Client: The target is DNA phosphorothioation-associated protein 4 from Pseudomonadota.

Target sequence: MINIDDNEWRNIPIRRERKFESLVEKFCTDKYNSRIFRFNKDLMLFAAMVGFSEGKSKPVSANGIQIVLGTYASDQKDGYIYLLALLDKKDITSLKNENLSEAVKSFEGYCNAGLEIIQNWIDENPGDPEGVDTIMNKVFERIQLNEIDNQKSGDYSGLDPEF

Starting minibinder: MADAIQDAFFGYPLKELADWDDDDSDAADKAFWKELKKLARNFDPSDAGDFFEFIEAFREAIQKYQK

Here is the predicted structure of the unmutated complex.
């Protein structure tokens, strides 16, 4: 039986399905002049938020492409994974080092559902083969929804309004 | 560009944390929730700079809580 100590959490795998490699090539490399994200892990962070915002999660197969949690921690991007796990489970004990494998599974689920949603966005708009405008339109749509909800709240967050 | 995209989807889940019911949490967990709720209430989801500051503060709080 293997004990997990404070440093072994860095080796926890975070996986995505191999079929989404085309999205990585499109948005995370210079291959198609459509790069949005610096790294694959940044696309996966965005996809996890897309899946979470749509309320959709999808388990990932064992043979998926993996990036270890330590890679996210190396530039302080692991905080997004912890935040999403907390929003999902609403139990901060899930973030203790001995429980982080479950936190990562939550992120993986939202990430892989989100990648499928993003792929569907691209497939539904064949007039934008690069996909950048498609992504940006979805982002602007979400920003507009956020601004509507901020106005409905009517709180002191209006001390810093966008005019 | 990546900041604006992340901000569009991160901001709304964060505001839900401001109102999370922690009544049945123990005292140490309640102290962490109090800090987190304060960060979430002061955060403007439409401001990418605020979101980045929140994530840094949140990550520091989590590291302290984890060990």
């Amino acid at each position: 039986m293997i004990n997990i100590d404070d440093n072994e959490w860095r080796n926890i795998p975070i996986r995505r399905e191999r079929k989404f490699e085309s999205l990585v090539e499109k948005f995370c490399t210079d291959k198609y002049n459509s790069r949005i994200f610096r790294f694959n892990k940044d696309l996966m962070l965005f996809a996890a938020m897309v899946g979470f915002s749509e309320g959709k999660s999808k388990p990932v197969s064992a043979n998926g492409i993996q990036i270890v949690l330590g890679t996210y921690a190396s530039d302080q991007k692991d905080g997004y994974i912890y935040l999403l796990a907390l929003l999902d489970k609403k139990d901060i004990t899930s973030l203790k080092n001995e429980n982080l494998s479950e936190a990562v599974k939550s992120f993986e689920g939202y990430c892989n559902a989100g990648l499928e949603i993003i792929q569907n966005w691209i497939d539904e708009n064949p007039g934008d083969p690069e996909g950048v405008d498609t992504i940006m339109n979805k982002v602007f749509e979400r920003i507009q929804l956020n601004e509507i909800d901020n106005q409905k709240s009517g709180d002191y967050s209006g001390l810093d309004p966008e005019f | 560009m990546a900041d604006a995209i992340q901000d569009a989807f991160f901001g709304y889940p964060l505001k839900e944390l401001a109102d999370w019911d922690d009544d049945d949490s123990d005292a140490a967990d309640k102290a962490f929730w109090k800090e987190l709720k304060k960060l979430a209430r002061n955060f403007d989801p439409s401001d990418a700079g605020d979101f980045f500051e929140f994530i840094e503060a949140f990550r520091e709080a989590i590291q302290k809580y984890q060990k």

Consultant: Every structure and binding effect here is computed by a predictive model, not measured.

Client: What comes of changing the binder's M to L at position 1 and F to L at position 58? M1 touches target I36 and M136, while F58 rests on target Y82, L83 and L86.

Consultant: The calculation disfavors this design, so the starting sequence is the current lead. No reliable arrangement of the complex emerges, leaving no contacts to explain the result.

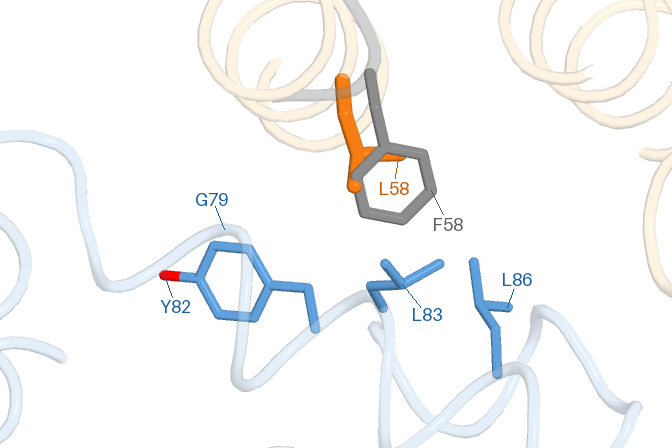
F to L at binder position 58 near target Y82, L83 and L86, with the old side chain gray, the new one orange and target residues blue. These views use one predicted model apiece and draw its polar contacts as dashes; only those that persist from model to model count as bonds in the text.

Client: How about Q to D at position 6 and K to E at position 67? Q6 grazes target Y80, and K67 forms a salt bridge with the target's D6.

Consultant: It scores level with the current lead, which stays. The new aspartate hydrogen-bonds to target Y80, while E67 finds no lasting partner. Gain and loss may cancel.

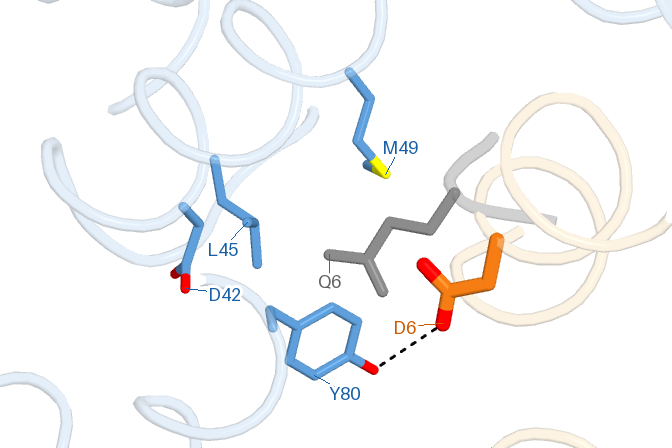
Q to D at binder position 6, with target D42, L45, M49 and Y80.

Client: And I to L at position 5 with Y to W at position 65? I5 sits against target F37, F46, M136 and V139. Y65 touches target I92 and makes a backbone hydrogen bond to K96.

Consultant: This design outperforms the current lead in silico and takes its place. L5 keeps the same partners. W65 loses the hydrogen bond but lies across target I92, L95 and K96. A broader ring and differently branched side chain may fit these greasy surfaces better, though their contributions cannot be separated.

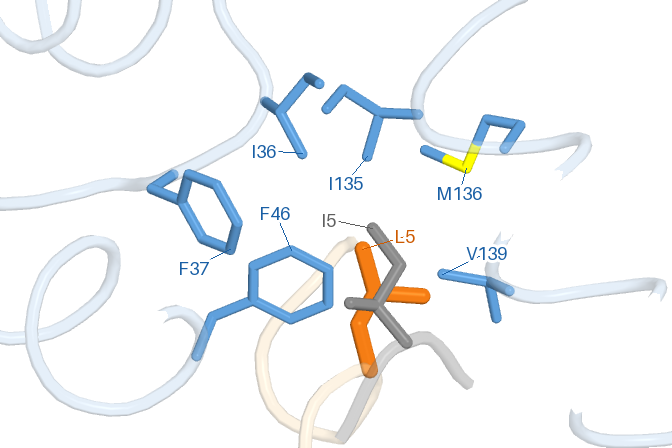
I to L at binder position 5, with target F37, F46, M136 and V139.

Client: What about P to A at position 13 and Q to R at position 66? P13 leans on target F52. Q66 touches target K96 and hydrogen-bonds to N97 and the L95 backbone.

Consultant: That scores below the current lead. A13 loses target F52 and only brushes M49 and L87, while R66 keeps both hydrogen bonds. Losing the proline's contact may hurt, as may placing a positive charge near target K96.

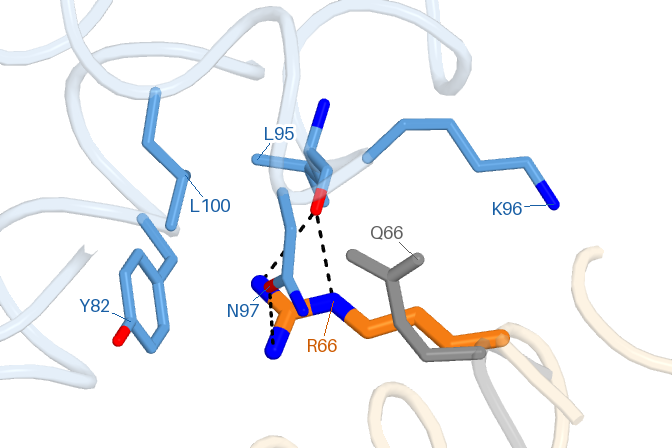
Q to R at binder position 66, with target L95, K96 and N97.

Client: Suppose Q to R at position 66 comes with E to K at position 16, where the glutamate has no lasting target contact?

Consultant: The pair is disfavored by the calculation. K16 also stays off the target, and R66 again holds the hydrogen bonds but loses contact with target K96. That casts suspicion on the arginine, although the charge reversal at 16 could act indirectly.

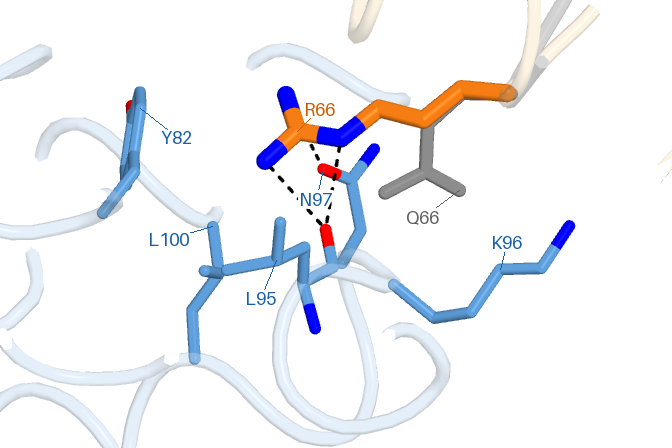
Q to R at binder position 66, with target Y82, L95, K96 and N97.

Client: Take E to I at position 56 and R to E at position 59. E56 has no regular partner. R59 lies along target Q76, D78 and G79, forming a salt bridge with D78.

Consultant: It underperforms the current lead in silico. I56 reaches target Q76, and E59 hydrogen-bonds to it, but the glutamate also sits close to target D78. Trading attraction for repulsion is the likely cost.

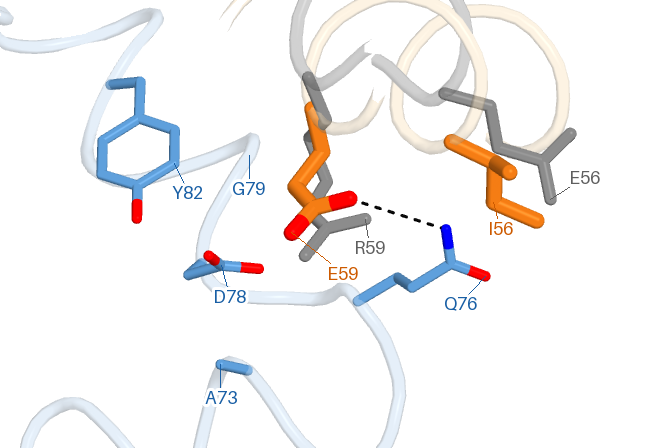
R to E at binder position 59 and E to I at position 56, with target Q76, D78 and G79.

Client: What of F to V at position 10 and R to Y at position 59? F10 contacts target M49, F52, L83, L84 and L87, and R59 has its bridge to target D78.

Consultant: The calculation favors this by a wide margin, making it the current lead. V10 retains target M49, F52 and L87. Y59 hydrogen-bonds to target D78 and covers Q76, G79 and Y82. Tyrosine plausibly satisfies the acid while adding ring packing, and valine may relieve crowding. Either could account for the gain.

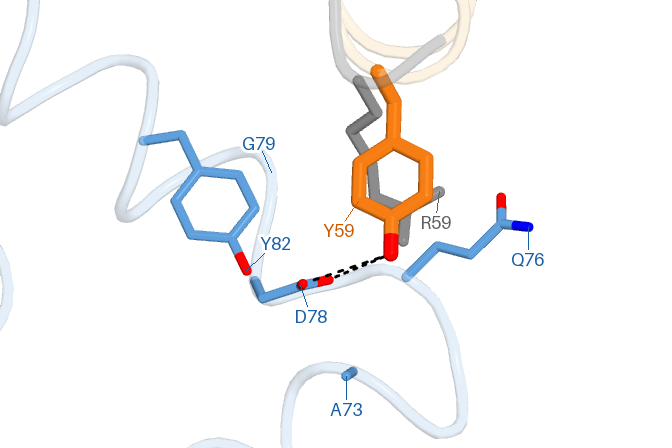
R to Y at binder position 59, with target Q76, D78, G79 and Y82.

Client: How does W to F at position 20 fare with Q to R at position 66? W20, in a loop, covers target L86, L87 and K90. Q66 bonds to the target's L95 backbone.

Consultant: It scores below the current lead. R66 keeps that bond and touches target Y82, but F20 reaches only K90. The smaller ring probably leaves the leucines less covered, and the arginine remains suspect.

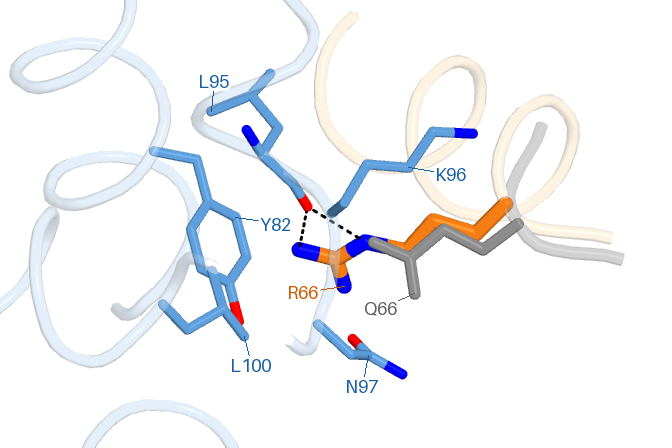
Q to R at binder position 66, with target Y82, L95 and K96.

Client: Consider L to I at position 5 and Y to R at position 12. L5 meets target F46, M136 and V139, and Y12 rests on target N146 and N150.

Consultant: This is strongly disfavored by the calculation. I5 loses target M136, and R12 leaves both asparagines for a salt bridge with target D149. An exposed charge pair may be poor compensation for the lost packing.

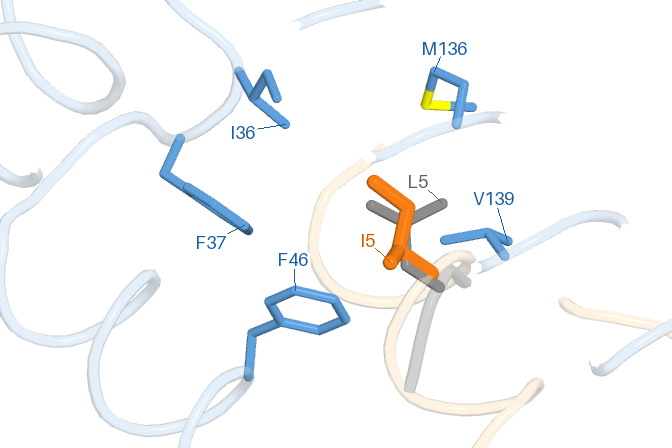
L to I at binder position 5, with target F46, M136 and V139.

Client: And V to L at position 10 with Q to L at position 66? V10 touches target M49, F52 and L87, while Q66 hydrogen-bonds to the target's L95 backbone.

Consultant: The design scores far below the current lead. L10 loses target L87, and L66 touches L95 without hydrogen bonding. Position 10 may suit a compact side chain, and leucine at 66 has no polar group to offer the backbone.

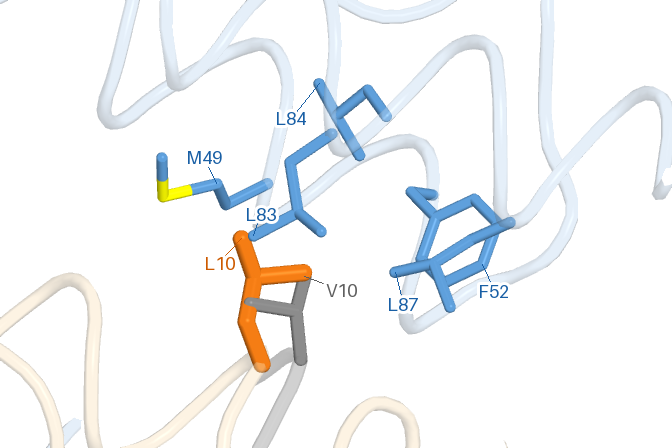
V to L at binder position 10, with target M49, F52 and L87.

Client: What happens with Q to M at position 6 and F to L at position 32? Q6 contacts target M49 and Y80, and F32 contacts target I92 and L95.

Consultant: The calculation favors it, and it becomes the current lead. M6 adds target L45 and F46, whereas L32 keeps only I92. Flexible, nonpolar methionine filling a hydrophobic patch is the likelier explanation, though neither replacement appears alone.

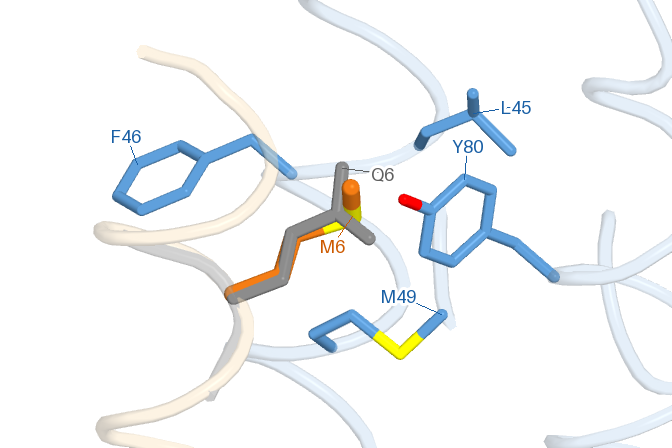
Q to M at binder position 6, with target L45, F46, M49 and Y80.

Client: How about F to M at position 9 and F to L at position 58? F9 nestles among target F46, M49, V50, S53, V139 and R142. F58 spans target Y82, L83 and L86.

Consultant: In silico it underperforms badly. M9 keeps the same neighbors, but L58 holds only target L83, and binder Y59 loses its hydrogen bond to target D78. Both sites may need the bulk of a ring.

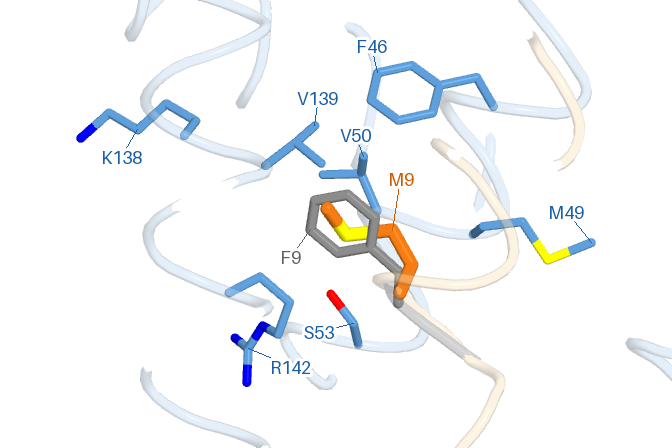
F to M at binder position 9, with target F46, M49, V50, V139 and R142.

Client: And Y to E at position 12 with D to Q at position 22? Y12 lies on target N146 and N150, while D22 has no consistent contact.

Consultant: That scores below the current lead. Q22 gains hydrogen bonds to target D91 and the I92 backbone, but E12 loses N150, and binder V10 and L14 slip off target L87. The lost packing seems to outweigh the new bonds.

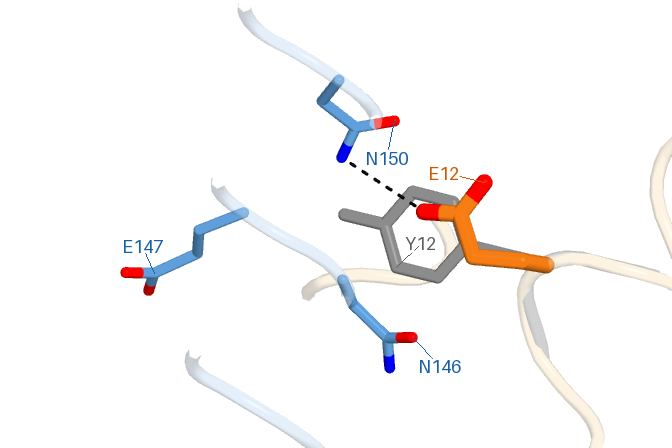
Y to E at binder position 12, with target N146, E147 and N150.

Client: On this lead, what about P to A at position 13 with Q to R at position 66? P13 touches target F52, and Q66 bonds to target N97 and the L95 backbone.

Consultant: The calculation disfavors the pair here too. A13 only skims target F52 and L87, while R66 touches Y82 but gives up the N97 bond. Either loss could be responsible.

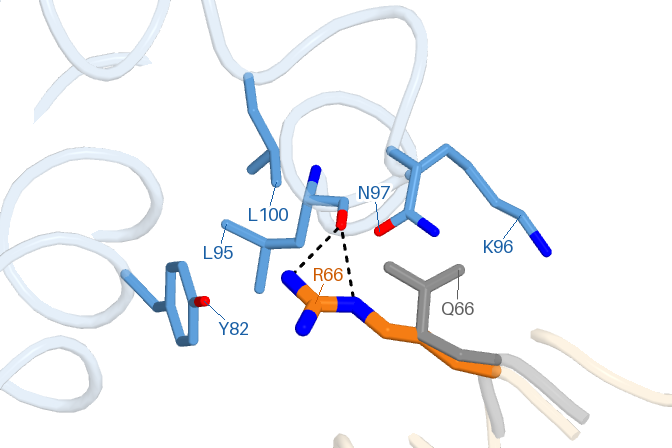
Q to R at binder position 66, with target Y82, L95 and N97.

Client: Suppose P to A at position 13, beside target F52, comes with I to M at position 55, which rests on target Y80 and L83?

Consultant: It scores far below the current lead. Both new residues keep those partners, and M55 adds target G79, yet binder V10, L14 and W20 all lose target L87. The replacements may shift how the binder sits.

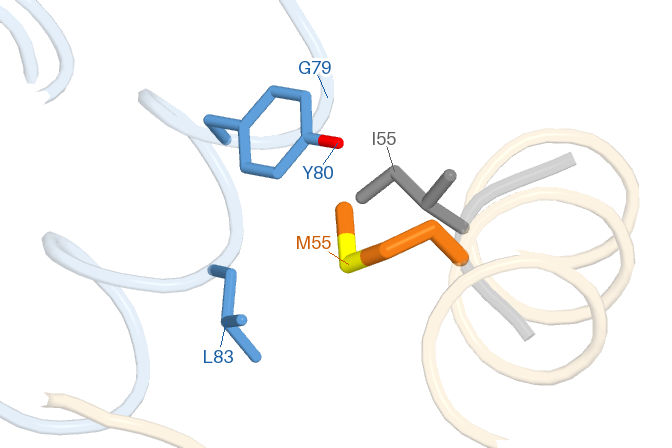
I to M at binder position 55, with target G79, Y80 and L83.

Client: What of A to W at position 2 and M to Y at position 6? A2 touches target F37, and M6 touches target L45, F46, M49 and Y80.

Consultant: This underperforms in silico. Those contacts persist, while W2 and Y6 add hydrogen bonds to the backbones of target I36 and D42, respectively. The contacts do not explain the drop.

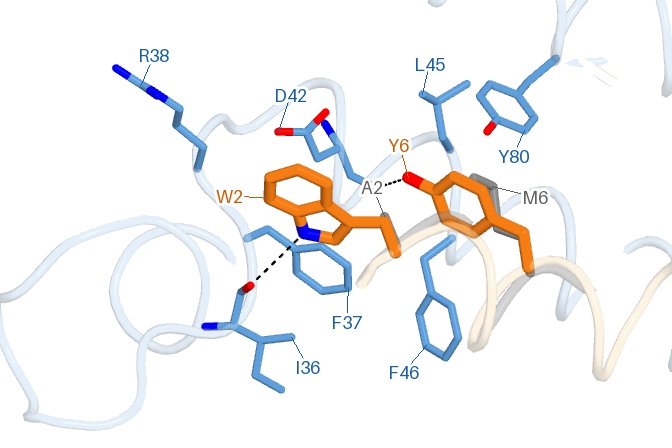
M to Y at binder position 6 and A to W at position 2, with target I36, F37, D42 and F46.

Client: And D to L at position 3 with I to V at position 62? D3 hydrogen-bonds to target Y80, and I62 touches target L95.

Consultant: It scores about even with the current lead, which stands. L3 swaps the bond for contact with target D42 and K77, and V62 still reaches L95. Both positions seem to have some latitude.

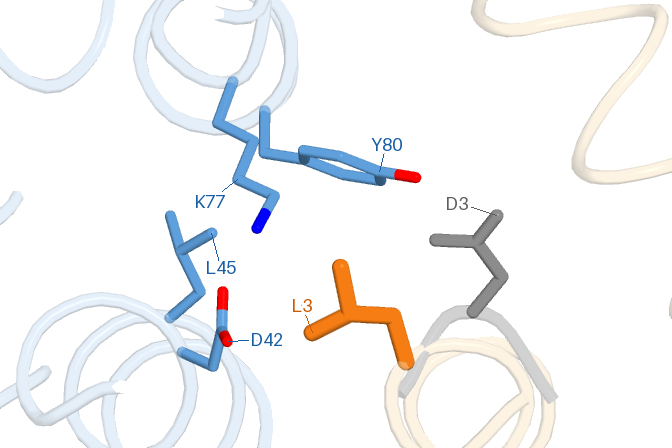
D to L at binder position 3, with target D42, K77 and Y80.

Client: Which design is best overall?

Consultant: The one carrying L5, M6, V10, L32, Y59 and W65, which scores far above the start and has a confidently predicted interface.

Its sequence: MADALMDAFVGYPLKELADWDDDDSDAADKALWKELKKLARNFDPSDAGDFFEFIEAFYEAIQKWQK

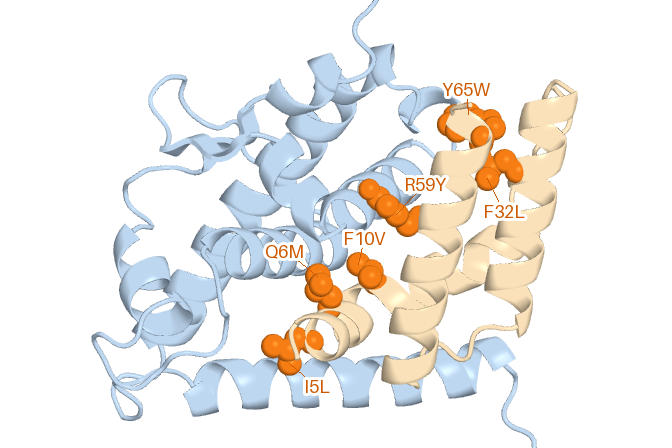
The final complex, with the target pale blue, the binder pale orange and side chains that differ from the start as orange spheres.

Client: So what does this target want from a binder?

Consultant: The predictions favor mainly hydrophobic coverage, though paired replacements make each preference an inference. On the binder's first helix, they favor L5, M6 and aromatic F9 around target F46, compact V10 and P13 by target F52, and Y12 against target N146 and N150. In the following loop, W20 covers target L86 and L87.

On the third helix, they favor I55 and F58 over target L83, Y59 combining ring packing with a hydrogen bond to target D78, broad W65 over target I92 and L95, and neutral, polar Q66 for the L95 backbone.

They argue against an acid facing target D78, charged residues at 12, arginine or leucine at 66, alanine at 13, and giving up the rings at 9, 20 or 58 for smaller side chains. Extra hydrogen bonds alone do not ensure better predicted binding.